A nanobody against a Christensenella DUF2007 domain-containing protein

The nanobody covers a face of this Christensenella DUF2007 domain-containing protein where the edge of a sheet and an adjoining loop meet two helices. The face combines exposed nonpolar side chains with lysines and arginines. All structures and outcomes here are computed rather than measured, with each effect on binding inferred from a predicted complex and the score of its interface.

Target sequence, possibly one domain of a larger protein: MIPCRRQEILKTPSVQKFSEVKNFLASKQILCDYSIDYRCHTGKCGEMRHLYVRDADYTRACEALRVILGAG

Starting nanobody sequence: QVQLVESGGGLVQAGGSLTLSCVASGRTDDIYSMGWFRQAPGKEREFVAAINLRSGSTNYADSVKGRFTISRDDAKNTVYLQMNSLKPEETAVYYCAASLNPNFPTIALFYDYWGQGTQVTVSS

Folding the sequences together gives this model.
Amino acid sequence: MIPCRRQEILKTPSVQKFSEVKNFLASKQILCDYSIDYRCHTGKCGEMRHLYVRDADYTRACEALRVILGAG
Amino acid sequence: QVQLVESGGGLVQAGGSLTLSCVASGRTDDIYSMGWFRQAPGKEREFVAAINLRSGSTNYADSVKGRFTISRDDAKNTVYLQMNSLKPEETAVYYCAASLNPNFPTIALFYDYWGQGTQVTVSS
Repeated sequence: MIPCRRQEILKTPSVQKFSEVKNFLASKQILCDYSIDYRCHTGKCGEMRHLYVRDADYTRACEALRVILGAG
Repeated sequence: QVQLVESGGGLVQAGGSLTLSCVASGRTDDIYSMGWFRQAPGKEREFVAAINLRSGSTNYADSVKGRFTISRDDAKNTVYLQMNSLKPEETAVYYCAASLNPNFPTIALFYDYWGQGTQVTVSS
């Protein structure tokens, strides 16, 4: 169960980036929650994906992402 | 959607200066940060500089600190990269990028929108 407090760690229109980051955090046993917003601009609509982690996990999640992406 | 168009690239002598521009259009009110990345032939794309459009905070790669300055013109949705004291190893295609995320301003993965790039060539 995800606690009431959560922080957004990624906002992206890309399903691929969303899945990559979510799967990576899951591999580090960091619990994730998400939401999908529909955004419309001048008659065009798209999906915006938001990925969240628990407040207590935010710093650990950021460090894990920084290490993997910085190693490349 | 956001479109980014770079300009200002070209040929310059070592020690010279060049200013790159990036004009953003489309849903620009969603953009949190804009930045510059570069890719030399045979090398990976690397971070150069970024500016947070809400706070004005800047980030620079260590290799360019003190020589490059990123700035913005809010009225024109334009970000500039002033490059001084250019070195031949800075020859690369320079890409403008935009991010919707407040975190990770130096990491390309978090930038969803990219320009086509502008060539900068620094001759010896």

Numbering runs sequentially along each chain and follows no antibody scheme. At the start, the binder's CDR3 loop makes most of the contacts, lying across the target's Leu10 to Pro13, Lys17, Met48 and the helix that runs from Tyr58 to Leu69. CDR1 reaches the target's Arg39 and His41. Every mutation is in the binder, and each mutant is built on and compared with the current lead, the best design up to that point.

Asp112→Leu with Tyr113→Ala, both in CDR3, ranks far worse than the starting design. The binder's Asp112 forms a salt bridge with the target's Lys17, hydrogen bonds to Thr12 and rests against Pro13, while Tyr113 only grazes that proline. The mutant cannot be placed on the target with confidence. Leucine offers neither charge nor a hydrogen-bonding side chain, so losing the aspartate is the likelier cause, though the pair does not prove it.

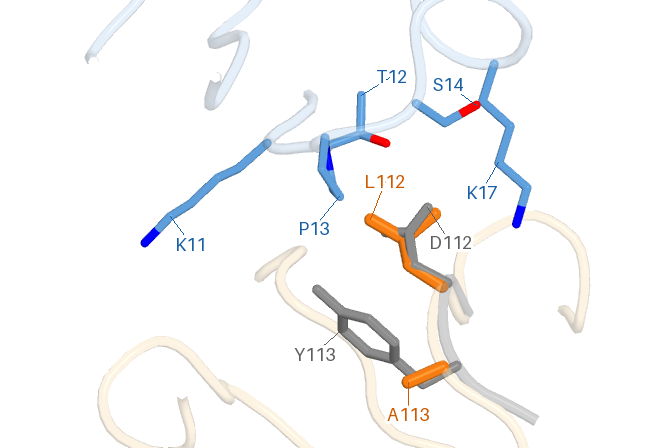
Asp112→Leu and Tyr113→Ala near the target's Thr12, Pro13 and Lys17, with old side chains in gray, new ones in orange and target residues in blue. The close-ups each come from a single predicted structure, whose polar contacts are dashed; only those that persist from model to model count as bonds in the text.

With Ile107→Leu and Tyr111→Trp, predicted binding is much weaker, and the model finds no reliable arrangement for the complex. In the current lead, Ile107 sits against the target's Arg66 and Leu69, and Tyr111 hydrogen bonds to Lys17 through its backbone. Leucine is still nonpolar and tryptophan has the same backbone, so these contacts do not explain the drop.

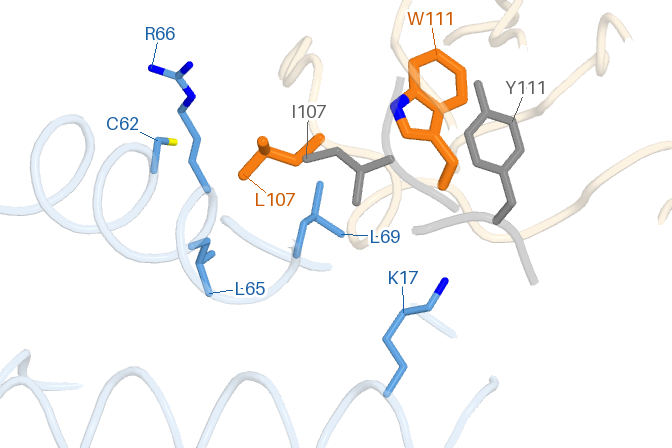
Ile107→Leu and Tyr111→Trp with the target's Lys17, Arg66 and Leu69.

Asn103→Arg ranks about level with the current lead. The arginine keeps the asparagine's hydrogen bond to the target's Tyr58 and also lies against that residue. This part of CDR3 appears to have room for a longer, charged side chain without profiting from it.

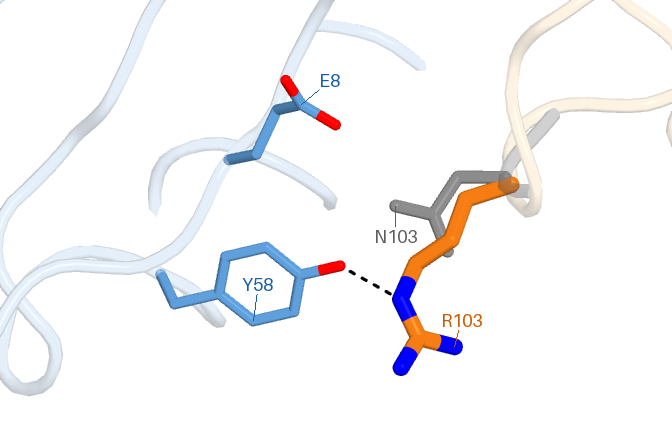
Asn103→Arg beside the target's Glu8 and Tyr58.

Tyr111→Asp is far inferior by the score, and its binding mode is uncertain. The tyrosine's backbone bond to the target's Lys17 should be available to aspartate too, yet this mutation alone is enough to cause the drop. One inference is that the tyrosine side chain helps hold CDR3 in the shape that presents its backbone to the target.

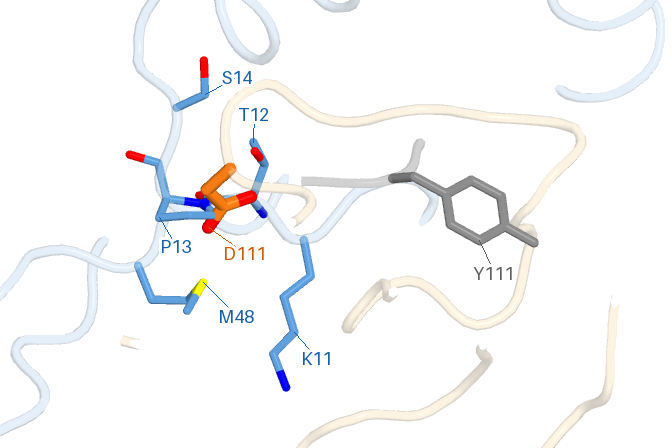
Tyr111→Asp overlaid on the earlier design's pose, with the target's Lys11 to Ser14 and Met48.

Asn103→Thr leaves predicted affinity essentially unchanged. The shorter threonine gives up the hydrogen bond to the target's Tyr58 and only brushes it. Together with the arginine result, this suggests that little depends on that bond.

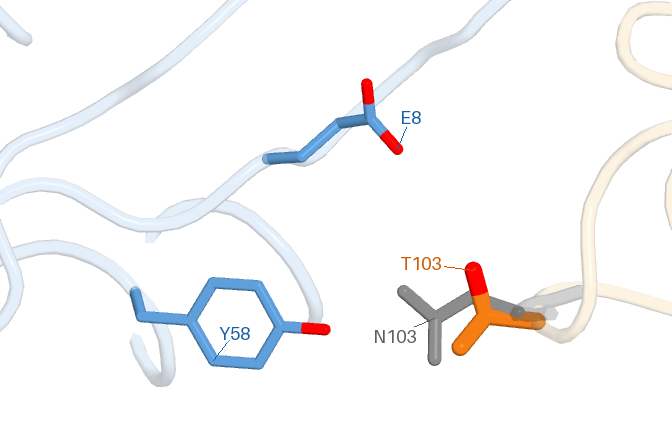
Asn103→Thr next to the target's Glu8 and Tyr58.

In CDR1, Arg27→Lys with Asp30→Glu is predicted to bind about as well as the current lead. Glutamate preserves the aspartate's salt bridge with the target's Arg39. Arg27 leans on His41 but brings its positive charge close to Arg39, whereas lysine avoids that approach and scarcely reaches His41. Both charges are conserved, and the small changes in contact may offset each other.

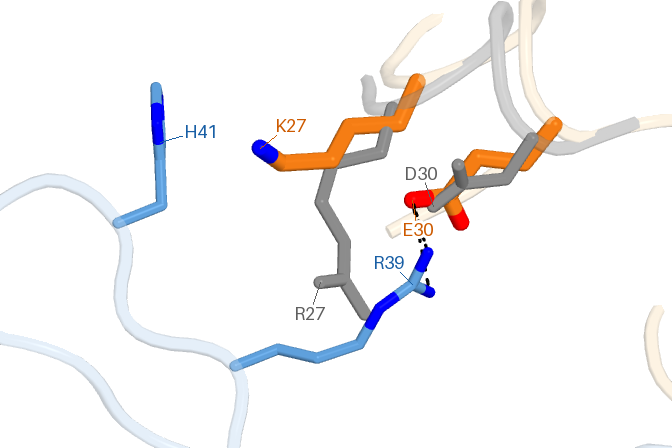
Arg27→Lys and Asp30→Glu facing the target's Arg39 and His41.

Pro102→Arg with Thr106→Asp ranks better and becomes the current lead, so both mutations carry forward. Neither original CDR3 residue has a steady contact with the target. Asp106 now forms a salt bridge with the target's Arg66, while Arg102 makes only glancing contact with Gln7 and Tyr58. Pairing an acid with this helix arginine is the more plausible source of the gain, but removing a proline may also alter the loop, and neither mutation is tested alone.

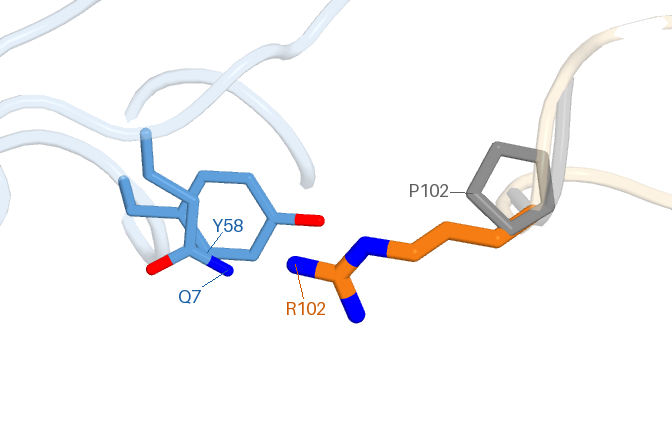
Pro102→Arg near the target's Gln7 and Tyr58.

Ile107→Ser makes no real difference to the ranking. Serine touches the target's Leu69 just as isoleucine does in the current lead, and the binder's Phe104 and Arg27 pick up contacts with Leu69 and Arg39 respectively. A large nonpolar side chain seems dispensable here, which casts suspicion on Tyr111→Trp in the earlier pair with Ile107→Leu.

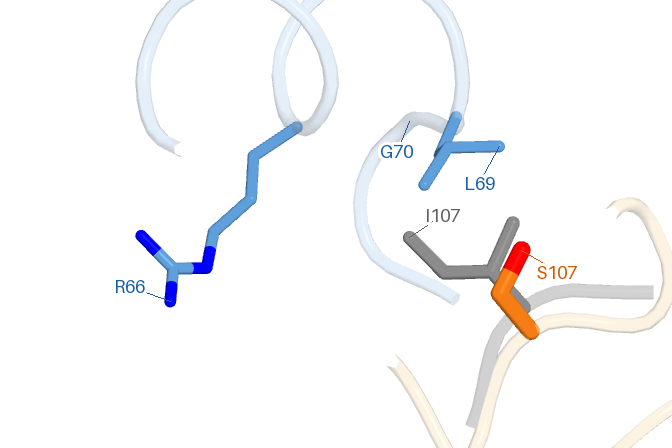
Ile107→Ser against the target's Arg66, Leu69 and Gly70.

Arg27→Met with Leu100→Tyr is on a par with the current lead by the score. Methionine removes the positive charge near the target's Arg39 but also loses the contact with His41. In CDR3, tyrosine keeps the leucine's contacts with Lys11 and Met48 and extends to Pro13. The binder's Phe104 gains a contact with Ile9 and its Asp112 stops resting on Thr12, so gains and losses may cancel.

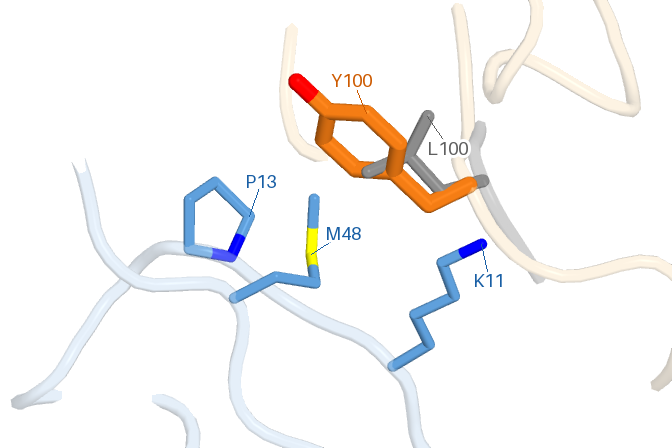
Leu100→Tyr among the target's Lys11, Pro13 and Met48.

Predicted affinity is much lower for Phe110→Leu with Tyr111→Gln, which yields no dependable model of the complex. The current lead sets the ring of Phe110 against the target's Leu10 and bonds the backbone of Tyr111 to Lys17. A smaller leucine may cover Leu10 less well, but replacing Tyr111 is already costly on its own and could account for the whole result.

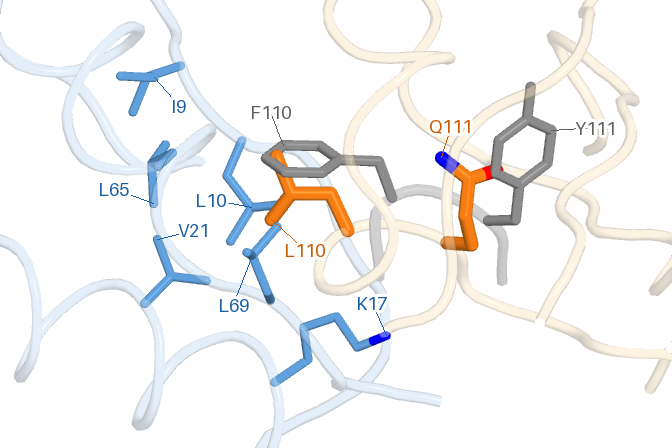
Phe110→Leu and Tyr111→Gln with the target's Leu10, Lys17 and Leu69.

Phe104→Val is predicted to bind far worse. Phenylalanine spans the target's Cys62, Leu65 and Arg66 along one helix, whereas valine hardly reaches Arg66. The binder shifts, bringing its Leu109 onto Val21 and Leu65 and letting its Asn103 bond to the backbone of Ile9, but the salt bridge from Asp30 to the target's Arg39 breaks. A short, branched side chain apparently cannot bridge the distance to this helix.

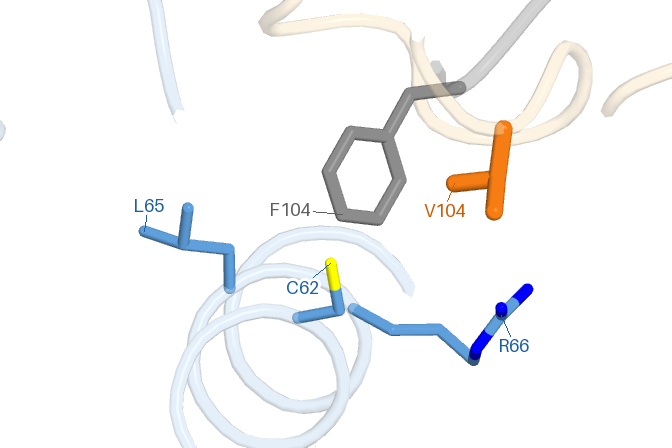
Phe104→Val opposite the target's Cys62, Leu65 and Arg66.

Asn101→Ile with Phe110→Ile ranks worse. Ile101 still lies on the target's Leu10 and Lys11, but it cannot make the asparagine's hydrogen bond to the Lys11 backbone. Position 110 trades its contact with Leu10 for one with Leu69. The target's Lys17 also loses its contact with Leu109 and its bond to the Tyr111 backbone, suggesting that CDR3 loosens more widely. Either mutation could be responsible.

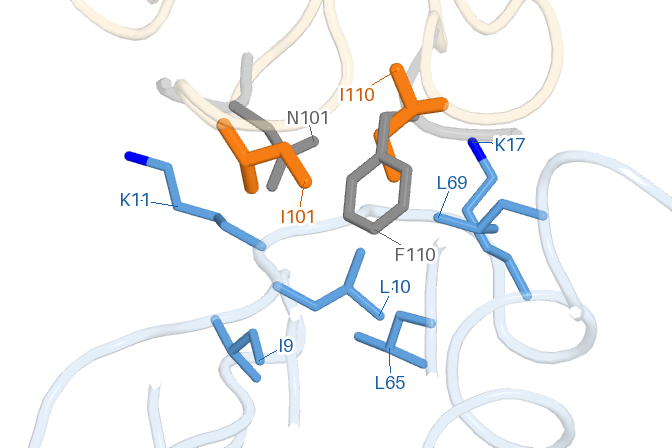
Asn101→Ile and Phe110→Ile beside the target's Leu10, Lys11 and Leu69.

Predicted binding is weaker with Leu109→Ile. Both residues bond to the target's Lys17 through the backbone and lie along its side chain, but isoleucine touches Ile68 in place of Leu69. The contact with the target's Leu65 also passes from the binder's Phe104 to Phe110. Since the two side chains are the same size, branching next to the backbone probably fits this spot between the helices less well.

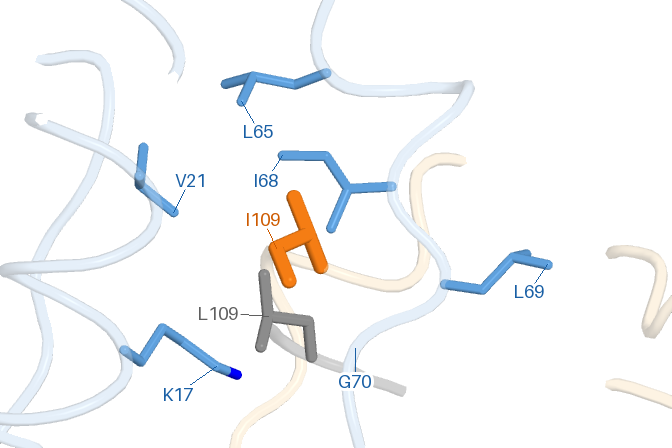
Leu109→Ile amid the target's Lys17, Ile68 and Leu69.

Leu100→Tyr with Phe104→Gln is superior by the score, and both mutations enter the current lead. Tyr100 again adds the target's Pro13 to Lys11 and Met48. Gln104 keeps the contact with Cys62, leaves Leu65 and hydrogen bonds to Arg66, so a long polar side chain can serve where valine falls short. The binder shifts, with its Ile107 moving from Leu69 to Cys62, Leu109 reaching Val21 and Phe110 reaching Ile9. Asn103 loses its bond to the target's Tyr58, and Arg27 draws away from Arg39. The tyrosine brings no net gain when paired with Arg27→Met and the glutamine is never tested alone, so the credit stays with the pair.

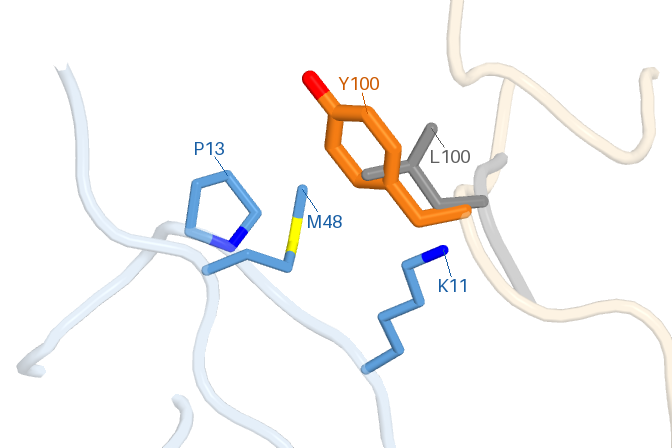
Leu100→Tyr with the target's Lys11, Pro13 and Met48.

Predicted affinity is higher with Leu109→Phe, which is carried forward as the current lead. The backbone bond to the target's Lys17 remains, and the ring covers Lys17, Val21 and Leu69 where leucine covers Lys17, Val21 and Leu65. The binder shifts again, so that its framework Phe37 meets Gly72, Asn103 regains Tyr58 and Ile107 returns from Cys62 to Leu69. Gln104 loses its bond to the target's Arg66, and Asn101 leaves Leu10. A broad, flat ring probably fills the nonpolar space between the helices better than leucine or isoleucine.

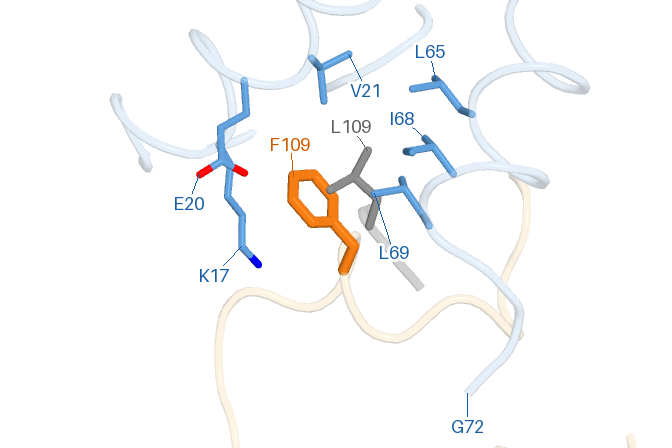
Leu109→Phe surrounded by the target's Lys17, Val21, Leu65 and Leu69.

Asn103→Ile with Tyr111→Arg ranks far worse, and no trustworthy placement of the binder emerges. Isoleucine cannot make the asparagine's hydrogen bond to the target's Tyr58, but threonine loses that bond at no evident cost in an earlier design. The likelier cause is the replacement of Tyr111, whose backbone bonds to the target's Lys17.

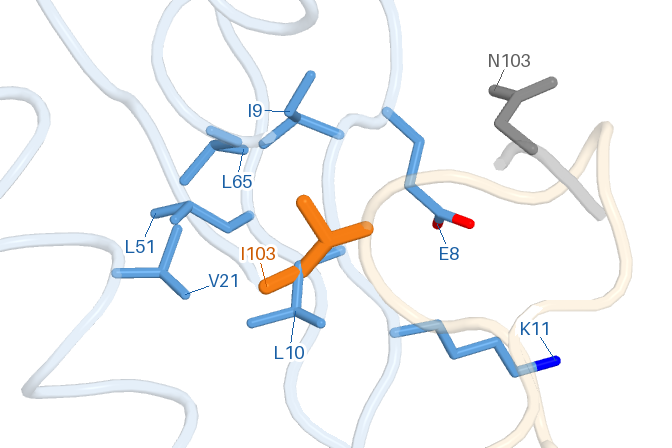
Asn103→Ile overlaid on the earlier design's pose, with the target's Glu8 to Lys11 and Leu65.

The best design overall carries Leu100→Tyr, Pro102→Arg, Phe104→Gln, Thr106→Asp and Leu109→Phe, all in CDR3. It ranks far better than the start, and its interface is predicted with confidence. In this model the backbones of the binder's Asp106 and Ala108 also hydrogen bond to the backbone of the target's Gly72.

Final sequence: QVQLVESGGGLVQAGGSLTLSCVASGRTDDIYSMGWFRQAPGKEREFVAAINLRSGSTNYADSVKGRFTISRDDAKNTVYLQMNSLKPEETAVYYCAASYNRNQPDIAFFYDYWGQGTQVTVSS

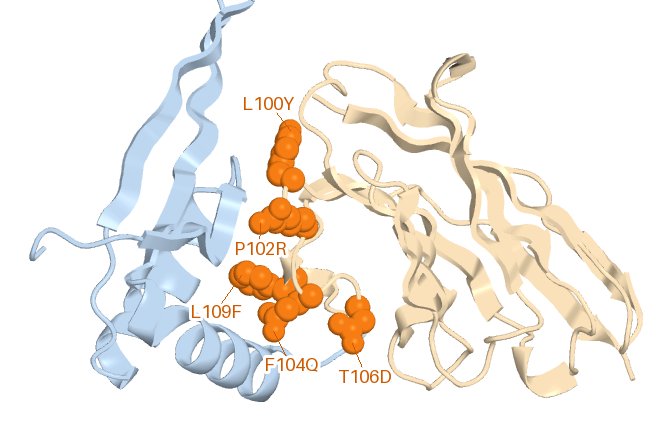
The whole final complex, with the target in pale blue, the binder in pale orange and the side chains that differ from the start as orange spheres.

On this target, the predictions favor a CDR3 that covers the nonpolar patch while pairing acids with the basic residues around it. The target's Lys17 is central, engaging the backbones of binder positions 109 and 111 and the carboxylate of Asp112. Phenylalanine at 109, lying across the target's Lys17, Val21 and Leu69, is the only gain traced to a single mutation. Aspartate at 106 opposite Arg66, and tyrosine at 100 over Lys11, Pro13 and Met48, belong to favorable pairs. Position 104 seems to need enough length to reach Cys62, which phenylalanine and glutamine both provide.

The predictions also favor keeping the binder's Asn101 on the Lys11 backbone, Phe110 on Leu10 and Asp112 on Lys17, although each is changed only in a pair, along with an acid at 30 facing the target's Arg39. Positions 27, 103 and 107 tolerate some variation. The changes to avoid are valine at 104, isoleucine at 109 and, above all, replacing Tyr111, since every mutant that does so ranks far worse, even with another aromatic residue in its place.